# Nanobody substitutions against ribosomal protein bL21c

The target is large ribosomal subunit protein bL21c from Ochrophyta: MDYAIIEASGRQYWIEPKNFININRIPIKTGSTLEIRRILFVKKEESIFIGQPYLNQFKIKATVGKHFLGPKLVVFKMKPKKKYKRKSGHRQQLSRLVINTIES

The starting nanobody, numbered sequentially along its chain: QVQLQESGGGLVQAGDSLRLSCAASGRFDSILLMGWFRQAPGKEREFVAASALRTYYADSVKGRFTISRNNAKNTVYLQMNSLKPEDTAVYYCVADVVYRTGGGVKPSEDLYWGQGTQVTVSS

Predicted complex (target, then binder):
């Protein structure tokens, strides 16, 4: 099987053709295609390629699926003497990328 | 032809550490990559970490988890520090191997997966 490890927004993702990943929201319209160029590792056609740090000979085509909010994260800060709870909600803005192909 | 056996899962409290192990056995020449995925109930399987010539980490675990290998034992480890309730999942080992043929060496066409080990982090 083919797979790769990519970098997007300073984060690393394992990707496979016909699957998806959820990355930090990007300002690109749902349905648009894009190319991922920051590729750290590729397994393709029984060969492996390890970038130093990037593999310039490959491109990965992806389609923007949806934009959405991730799960709510709740952070509590407790002060020892004051039974004090501070609740703050945070939801990461995300974009789904559907991985189409790994091309050389 | 390759079997992966995970161990080291369990129930711990938030802030604790655990160390997972996965031993590869069977007929193969060498290991190109070993790694870890996890799946929480009702969620999709997600990448955690991988070790090849370099190491790679999902952002959610970077700085808290460390992947390492003992090549003599064909074993990968995942040291999980500062565990959080959201780390609760079944952790699966994955391996991609090379096997020796009559004409040399050939990478496997498929990834091999373990049966998984449960990690539960209570608050």
């Amino acid at each position: 099987m083919d797979y790769a490890i990519i970098e997007a927004s300073g984060r690393q993702y394992w990707i496979e053709p016909k699957n998806f990943i959820n990355i930090n929201r990007i300002p690109i319209k749902t349905g648009s295609t894009l190319e991922i160029r920051r590729i750290l590792f590729v397994k393709k056609e029984e060969s492996i390629f390890i970038g130093q740090p990037y593999l310039n000979q490959f491109k990965i085509k992806a389609t923007v699926g949806k934009h959405f909010l991730g799960p709510k994260l709740v952070v509590f800060k407790m002060k020892p003497k004051k039974k004090y709870k501070r609740k703050s909600g945070h939801r990461q803005q995300l974009s789904r990328l559907v991985i189409n192909t790994i091309e050389s | 032809q390759v079997q992966l056996q995970e161990s080291g899962g369990g129930l711990v409290q938030a802030g604790d550490s655990l160390r997972l192990s996965c031993a590869a056995s069977g007929r193969f020449d060498s290991i190109l990559l070993m790694g870890w995925f996890r799946q929480a109930p009702g969620k999709e399987r997600e990448f955690v970490a991988a070790s090849a010539l370099r190491t790679y980490y999902a952002d959610s675990v970077k700085g808290r988890f460390t992947i390492s290998r003992n090549n003599a034992k064909n074993t990968v480890y995942l040291q999980m520090n500062s565990l959080k309730p959201e780390d609760t999942a079944v952790y699966y080992c994955v391996a991609d191997v090379v096997y020796r043929t009559g004409g040399g060496v050939k990478p496997s066409e498929d990834l091999y997966w373990g049966q998984g080990t449960q990690v539960t982090v209570s608050s």

All structures and changes in binding here are computed rather than measured.

## CDR1 and CDR3

The mutant L32I/D110E is predicted to be affinity-enhancing. Ile32 in CDR1 lies against target Ile48 as leucine did, and Glu110 in CDR3, like the aspartate, only grazes target Met1. Binder Lys106 newly meets target Glu46, which may help, but neither substitution can be credited alone. This becomes the reference, the design that later mutants build on and are compared with.

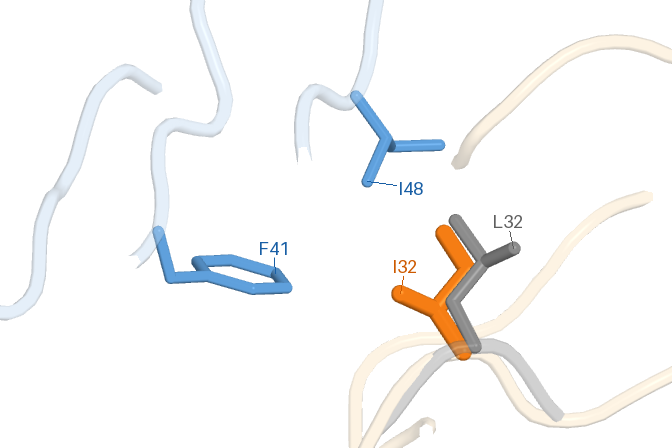
L32I beside target Phe41 and Ile48, with the old side chain in gray, the new one in orange and target residues in blue. Throughout, dashed lines are the polar contacts of just the one model drawn; some don't hold up in repeat predictions, and the text doesn't count them.

Computationally, the binder carrying F28I binds comparably to the reference. Neither side chain at this CDR1 position keeps hold of the target, and the small contact shifts elsewhere have no clear net effect. Phe28 stays.

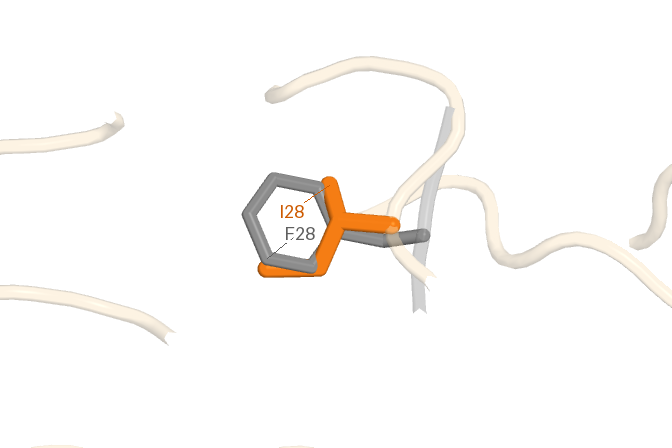
F28I, with no target residue close enough to draw.

Swapping in K106N/P107D is expected to leave a weaker binder. In CDR3, Asn106 loses the lysine's salt bridge to target Glu46. Asp107 forms one with target Lys43, but also puts negative charge near Glu46, where proline was neutral. That repulsion and the lost bridge plausibly outweigh the new pairing, and both substitutions are dropped.

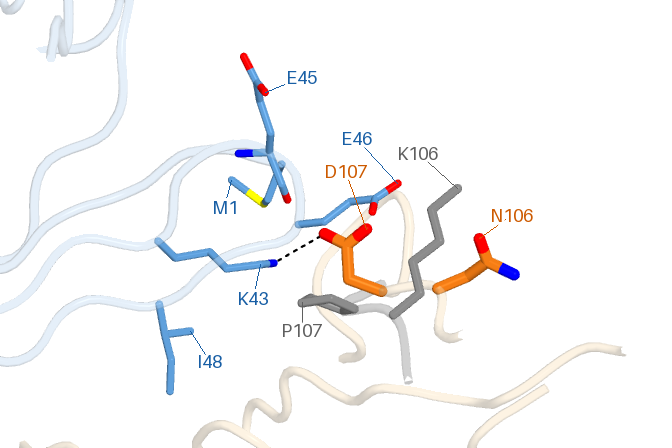
P107D and K106N with target Met1, Lys43, Glu45, Glu46 and Ile48.

In terms of predicted binding, D59Q/K106F/P107R is a large step backward. Gln59 in CDR2 still touches target Arg11 but lacks the charge for aspartate's salt bridge. Phe106 lets go of target Glu46, although Arg107 takes over that bridge. The lost Arg11 pairing is one suspect, and another is the loss of proline's constraint on the loop. The reference stands.

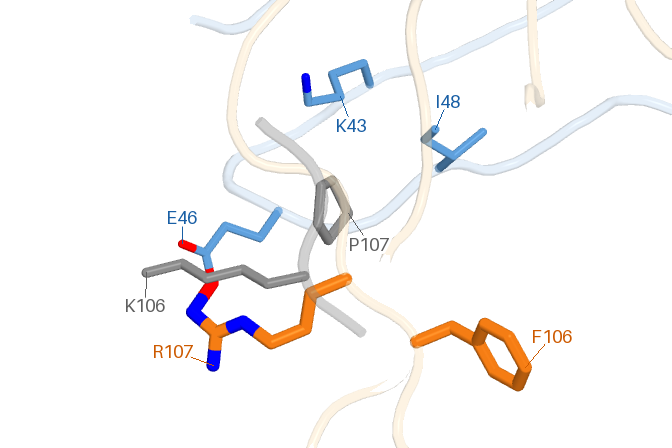
P107R and K106F with target Lys43, Glu46 and Ile48.

## CDR2 and the surrounding interface

For L33M/Y56H, the computed verdict is strongly destabilizing for binding. In CDR1, Leu33 touches target Trp14 and Phe41, whereas Met33 trades Phe41 for Tyr3. In CDR2, His56 keeps tyrosine's contacts with target Ile5 and Leu40 and hydrogen-bonds to Gln12 instead of resting against it. A smaller, more polar ring may suit this greasy patch poorly, though methionine could share the blame. Neither is kept.

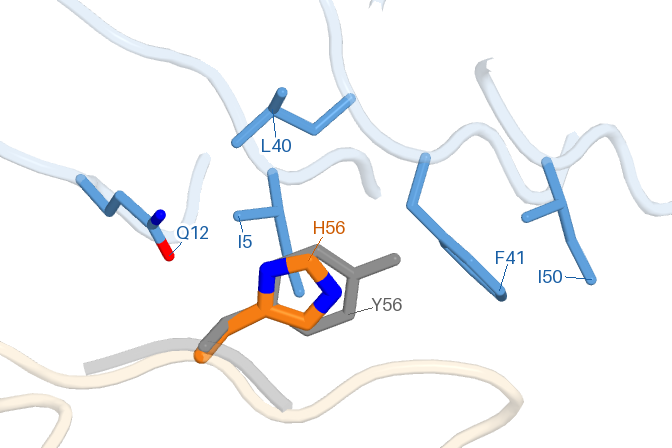
Y56H with target Ile5, Gln12, Leu40, Phe41 and Ile50.

As far as modelled binding goes, R54P/Y57L/E109W is highly detrimental. Pro54 in CDR2 still touches target Ile50, but loses arginine's contact with Gln52 and its hydrogen bond to the Gly51 backbone. Leu57 preserves the backbone hydrogen bond to target Gln12. Trp109 in CDR3 removes a negative charge near target Glu46 and lies against Lys43, Glu46 and Ile48, but the backbone pairing with Met1 is gone. The added bulk apparently cannot repay the lost hydrogen bonds, so the mutant is discarded.

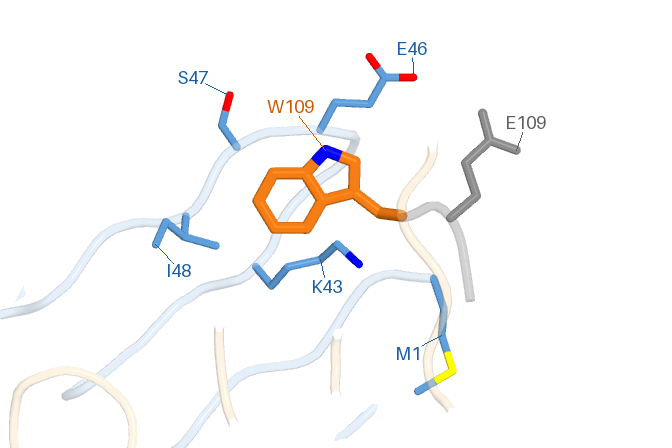
E109W with target Met1, Lys43, Glu46, Ser47 and Ile48.

Y56S on its own is predicted to be sharply affinity-lowering. Serine still touches target Ile5 and Gln12 but no longer reaches Leu40, and binder Asp96 also loses its packing against target Tyr3. This single substitution suggests that position 56 needs a large side chain to cover the hydrophobic patch. Tyr56 stays.

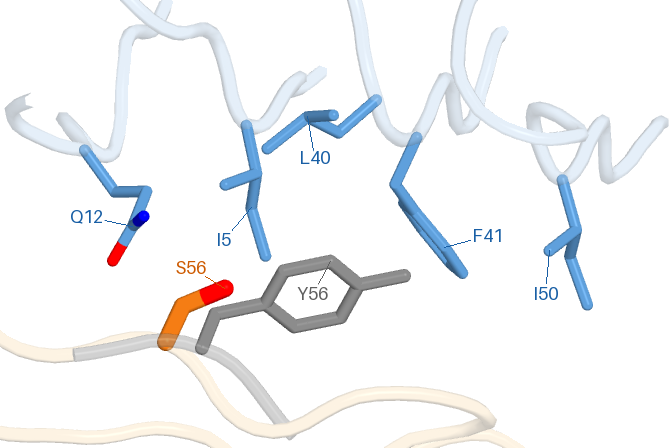
Y56S with target Ile5, Gln12, Leu40, Phe41 and Ile50.

In the calculations, the binder carrying L33F/L53W/L111D compares very unfavorably with the reference. It has no reliable bound pose, so only the old contacts are informative: Leu33 with target Trp14 and Phe41, Leu53 with Ile50, and CDR3's Leu111 with Met1, Tyr3 and Trp14. The larger rings may crowd the interface, and aspartate is a poor partner for nonpolar surface. All three leucines remain for now.

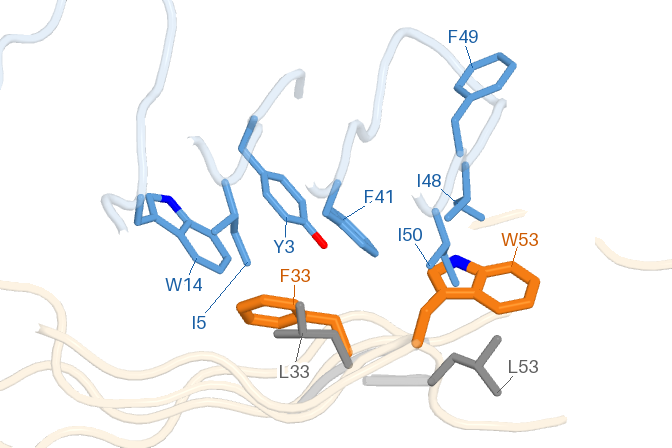
L53W and L33F, laid onto the earlier design's pose, with target Tyr3, Ile5, Trp14, Phe41, Ile48, Phe49 and Ile50.

Swapping in L53G is expected to give a stronger binder. Glycine gives up most of leucine's contact with target Ile50, but the binder gains elsewhere: Ala52 meets target Phe41, Leu33 meets Tyr3, and Arg54 hydrogen-bonds to Gln52. Less bulk or more backbone freedom may let CDR2 settle better. This mutant becomes the reference.

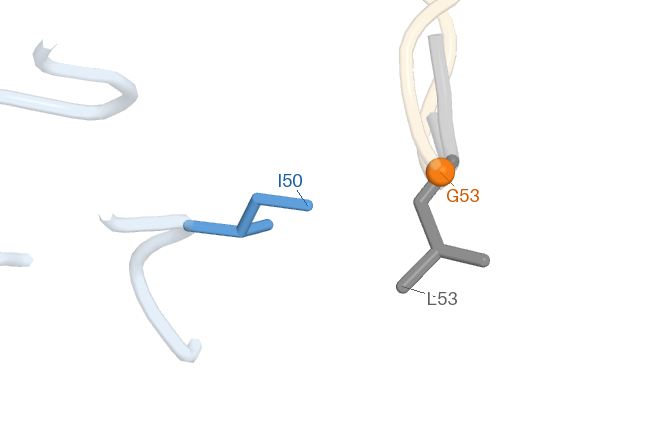
L53G beside target Ile50.

For predicted binding, Y56F is neither a gain nor a loss. Phenylalanine keeps target Ile5, Gln12 and Leu40 and adds Phe41, while binder Arg54 shifts from target Gln52 toward Leu40 and the Pro53 backbone. The ring therefore seems to matter more than tyrosine's hydroxyl. The reference keeps Tyr56.

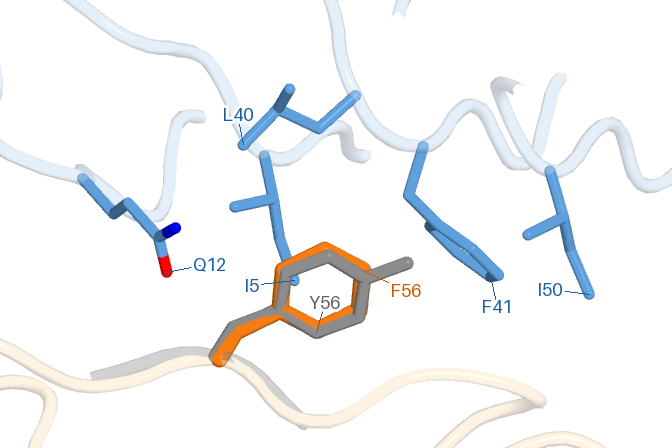
Y56F with target Ile5, Gln12, Leu40, Phe41 and Ile50.

The modelled verdict on A50P/D59L/S108R is severely destabilizing for binding. No trustworthy pose emerges. In the reference, Ala50 brushes target Ile5, Asp59 pairs with Arg11, and Ser108 makes a backbone hydrogen bond with Lys43. Leucine cannot form the salt bridge, proline may distort the start of CDR2, and arginine could repel Lys43. These possibilities cannot be separated, and nothing is carried forward.

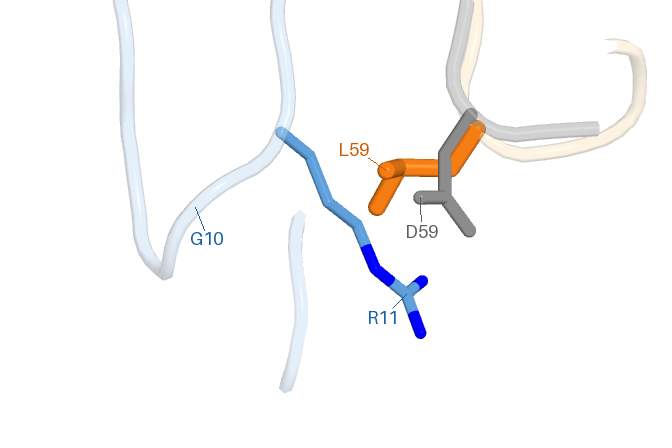
D59L, laid onto the earlier design's pose, with target Gly10 and Arg11.

## Around the three loops

As far as computed binding goes, D29Y is neutral. Neither aspartate nor tyrosine at this CDR1 position makes lasting contact with the target, so the new ring probably has nothing to bury itself against. Asp29 stays.

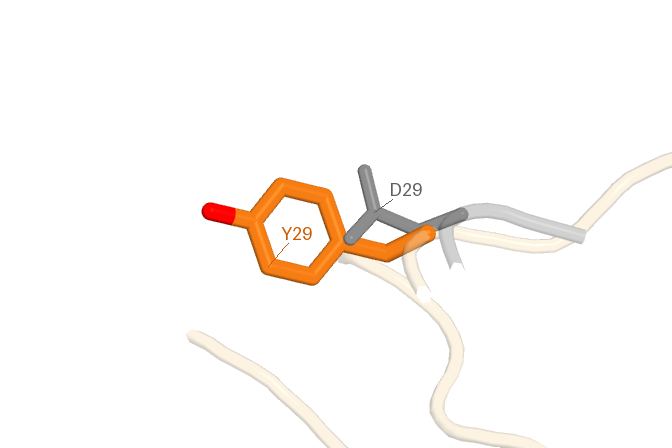
D29Y, with no target residue near enough to show.

A52L/Y57N/A58D, all in CDR2, is predicted to be strongly affinity-lowering. Leu52 touches target Phe41 as alanine did, but binder Leu33 loses Phe41 and Tyr3, which hints at crowding. Asn57 lacks the backbone hydrogen bond to target Gln12, and Asp58, like alanine, only skims that residue. Binder Arg54 also loses its bond to the target's Gly51 backbone. The loop seems to be seated differently, and the mutant is set aside.

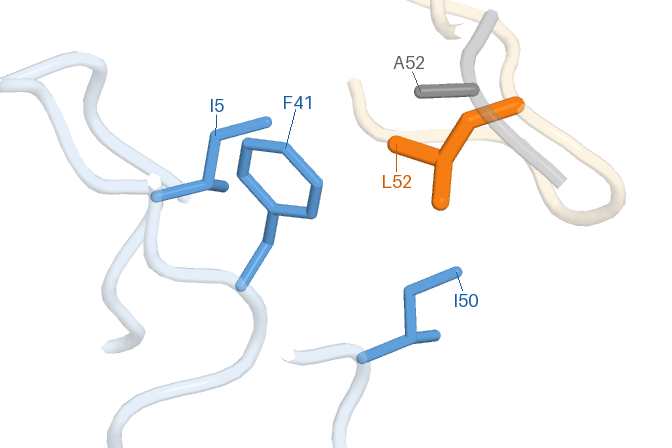
A52L with target Ile5, Phe41 and Ile50.

Retested with Gly53 present, the binder carrying F28I computationally binds about as well as the reference. Position 28 again stays clear of the target. Binder Ser108 loses its backbone hydrogen bond to target Lys43 without evident cost, and Phe28 is retained.

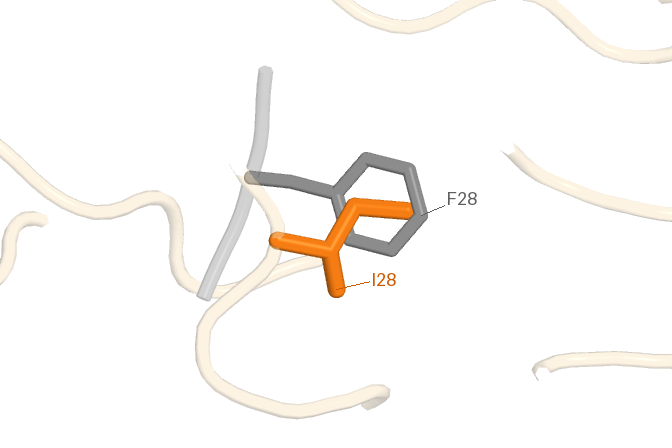
F28I, with no target residue within drawing range.

Swapping in G102P is expected to leave an equally good binder. Neither residue engages the target consistently, so this part of CDR3 appears to tolerate a stiffer backbone without profiting from it. Gly102 remains.

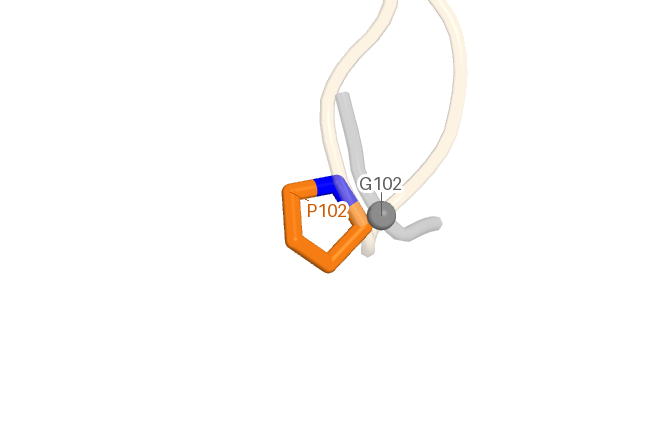
G102P, with no target residue close enough to include.

In terms of predicted binding, Y56W/D96E/V105T is an improvement over the reference. Trp56 keeps target Ile5, Gln12 and Leu40 and extends to Phe41. In CDR3, the longer Glu96 preserves aspartate's hydrogen bond to target Tyr3 and salt bridge to Lys43, while its packing moves from Tyr3 to Lys43 and Ile48. Thr105, like valine, has no persistent target contact. Binder Pro107 gains Lys43 and Ile48, though a few contacts elsewhere lapse. The broader ring and longer acid are plausible contributors, but neither is tested alone. All three substitutions are kept.

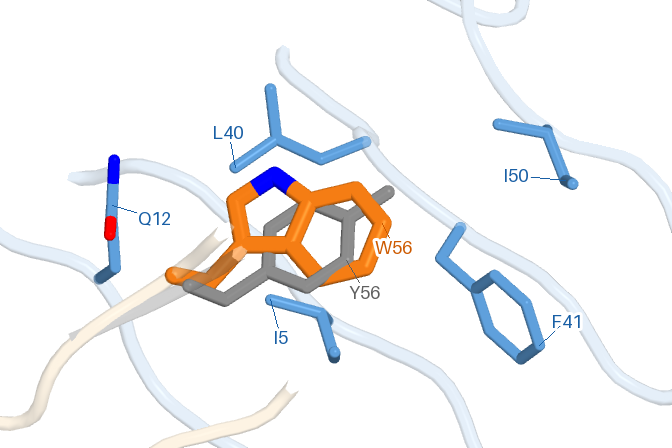
Y56W with target Ile5, Gln12, Leu40, Phe41 and Ile50.

## What this target wants from a binder

The best design carries L32I/L53G/Y56W/D96E/V105T/D110E. It is predicted to bind far better than the starting nanobody, with a confidently modelled interface.

Its sequence is: QVQLQESGGGLVQAGDSLRLSCAASGRFDSIILMGWFRQAPGKEREFVAASAGRTWYADSVKGRFTISRNNAKNTVYLQMNSLKPEDTAVYYCVAEVVYRTGGGTKPSEELYWGQGTQVTVSS

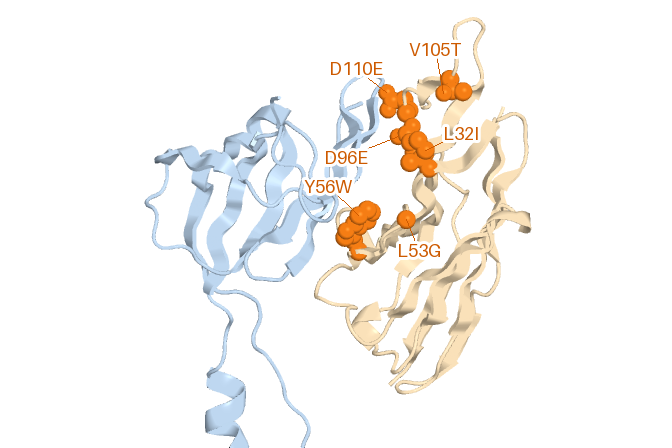
The whole final complex, with the target in pale blue, the binder in pale orange and side chains that differ from the start as orange spheres.

The predictions favor a large aromatic residue at binder position 56, over target Ile5, Gln12, Leu40 and Phe41, with small residues nearby at 52 and 53. Hydrophobic side chains cover the adjoining surface: binder Leu33, Leu111 and framework Phe37 and Phe47 gather around target Trp14, while Ile32 meets Phe41 and Ile48.

Around that core, they favor complementary charges: binder Asp59 for target Arg11, an acid at 96 for Lys43 and Tyr3, and Lys106 for Glu46, with Pro107 alongside. The best model also retains hydrogen bonds from binder Arg54 to target Gly51 and Gln52, and from the backbone at 57 and 109 to target Gln12 and Met1, respectively.

The predictions argue against shrinking position 56 to serine. More tentatively, since the evidence comes from combined substitutions, they disfavor bulk at 52 or 53, removing the charge at 59 or 106, and acids at 107 or 111. The substitutions tried at 28, 29 and 102 make little predicted difference.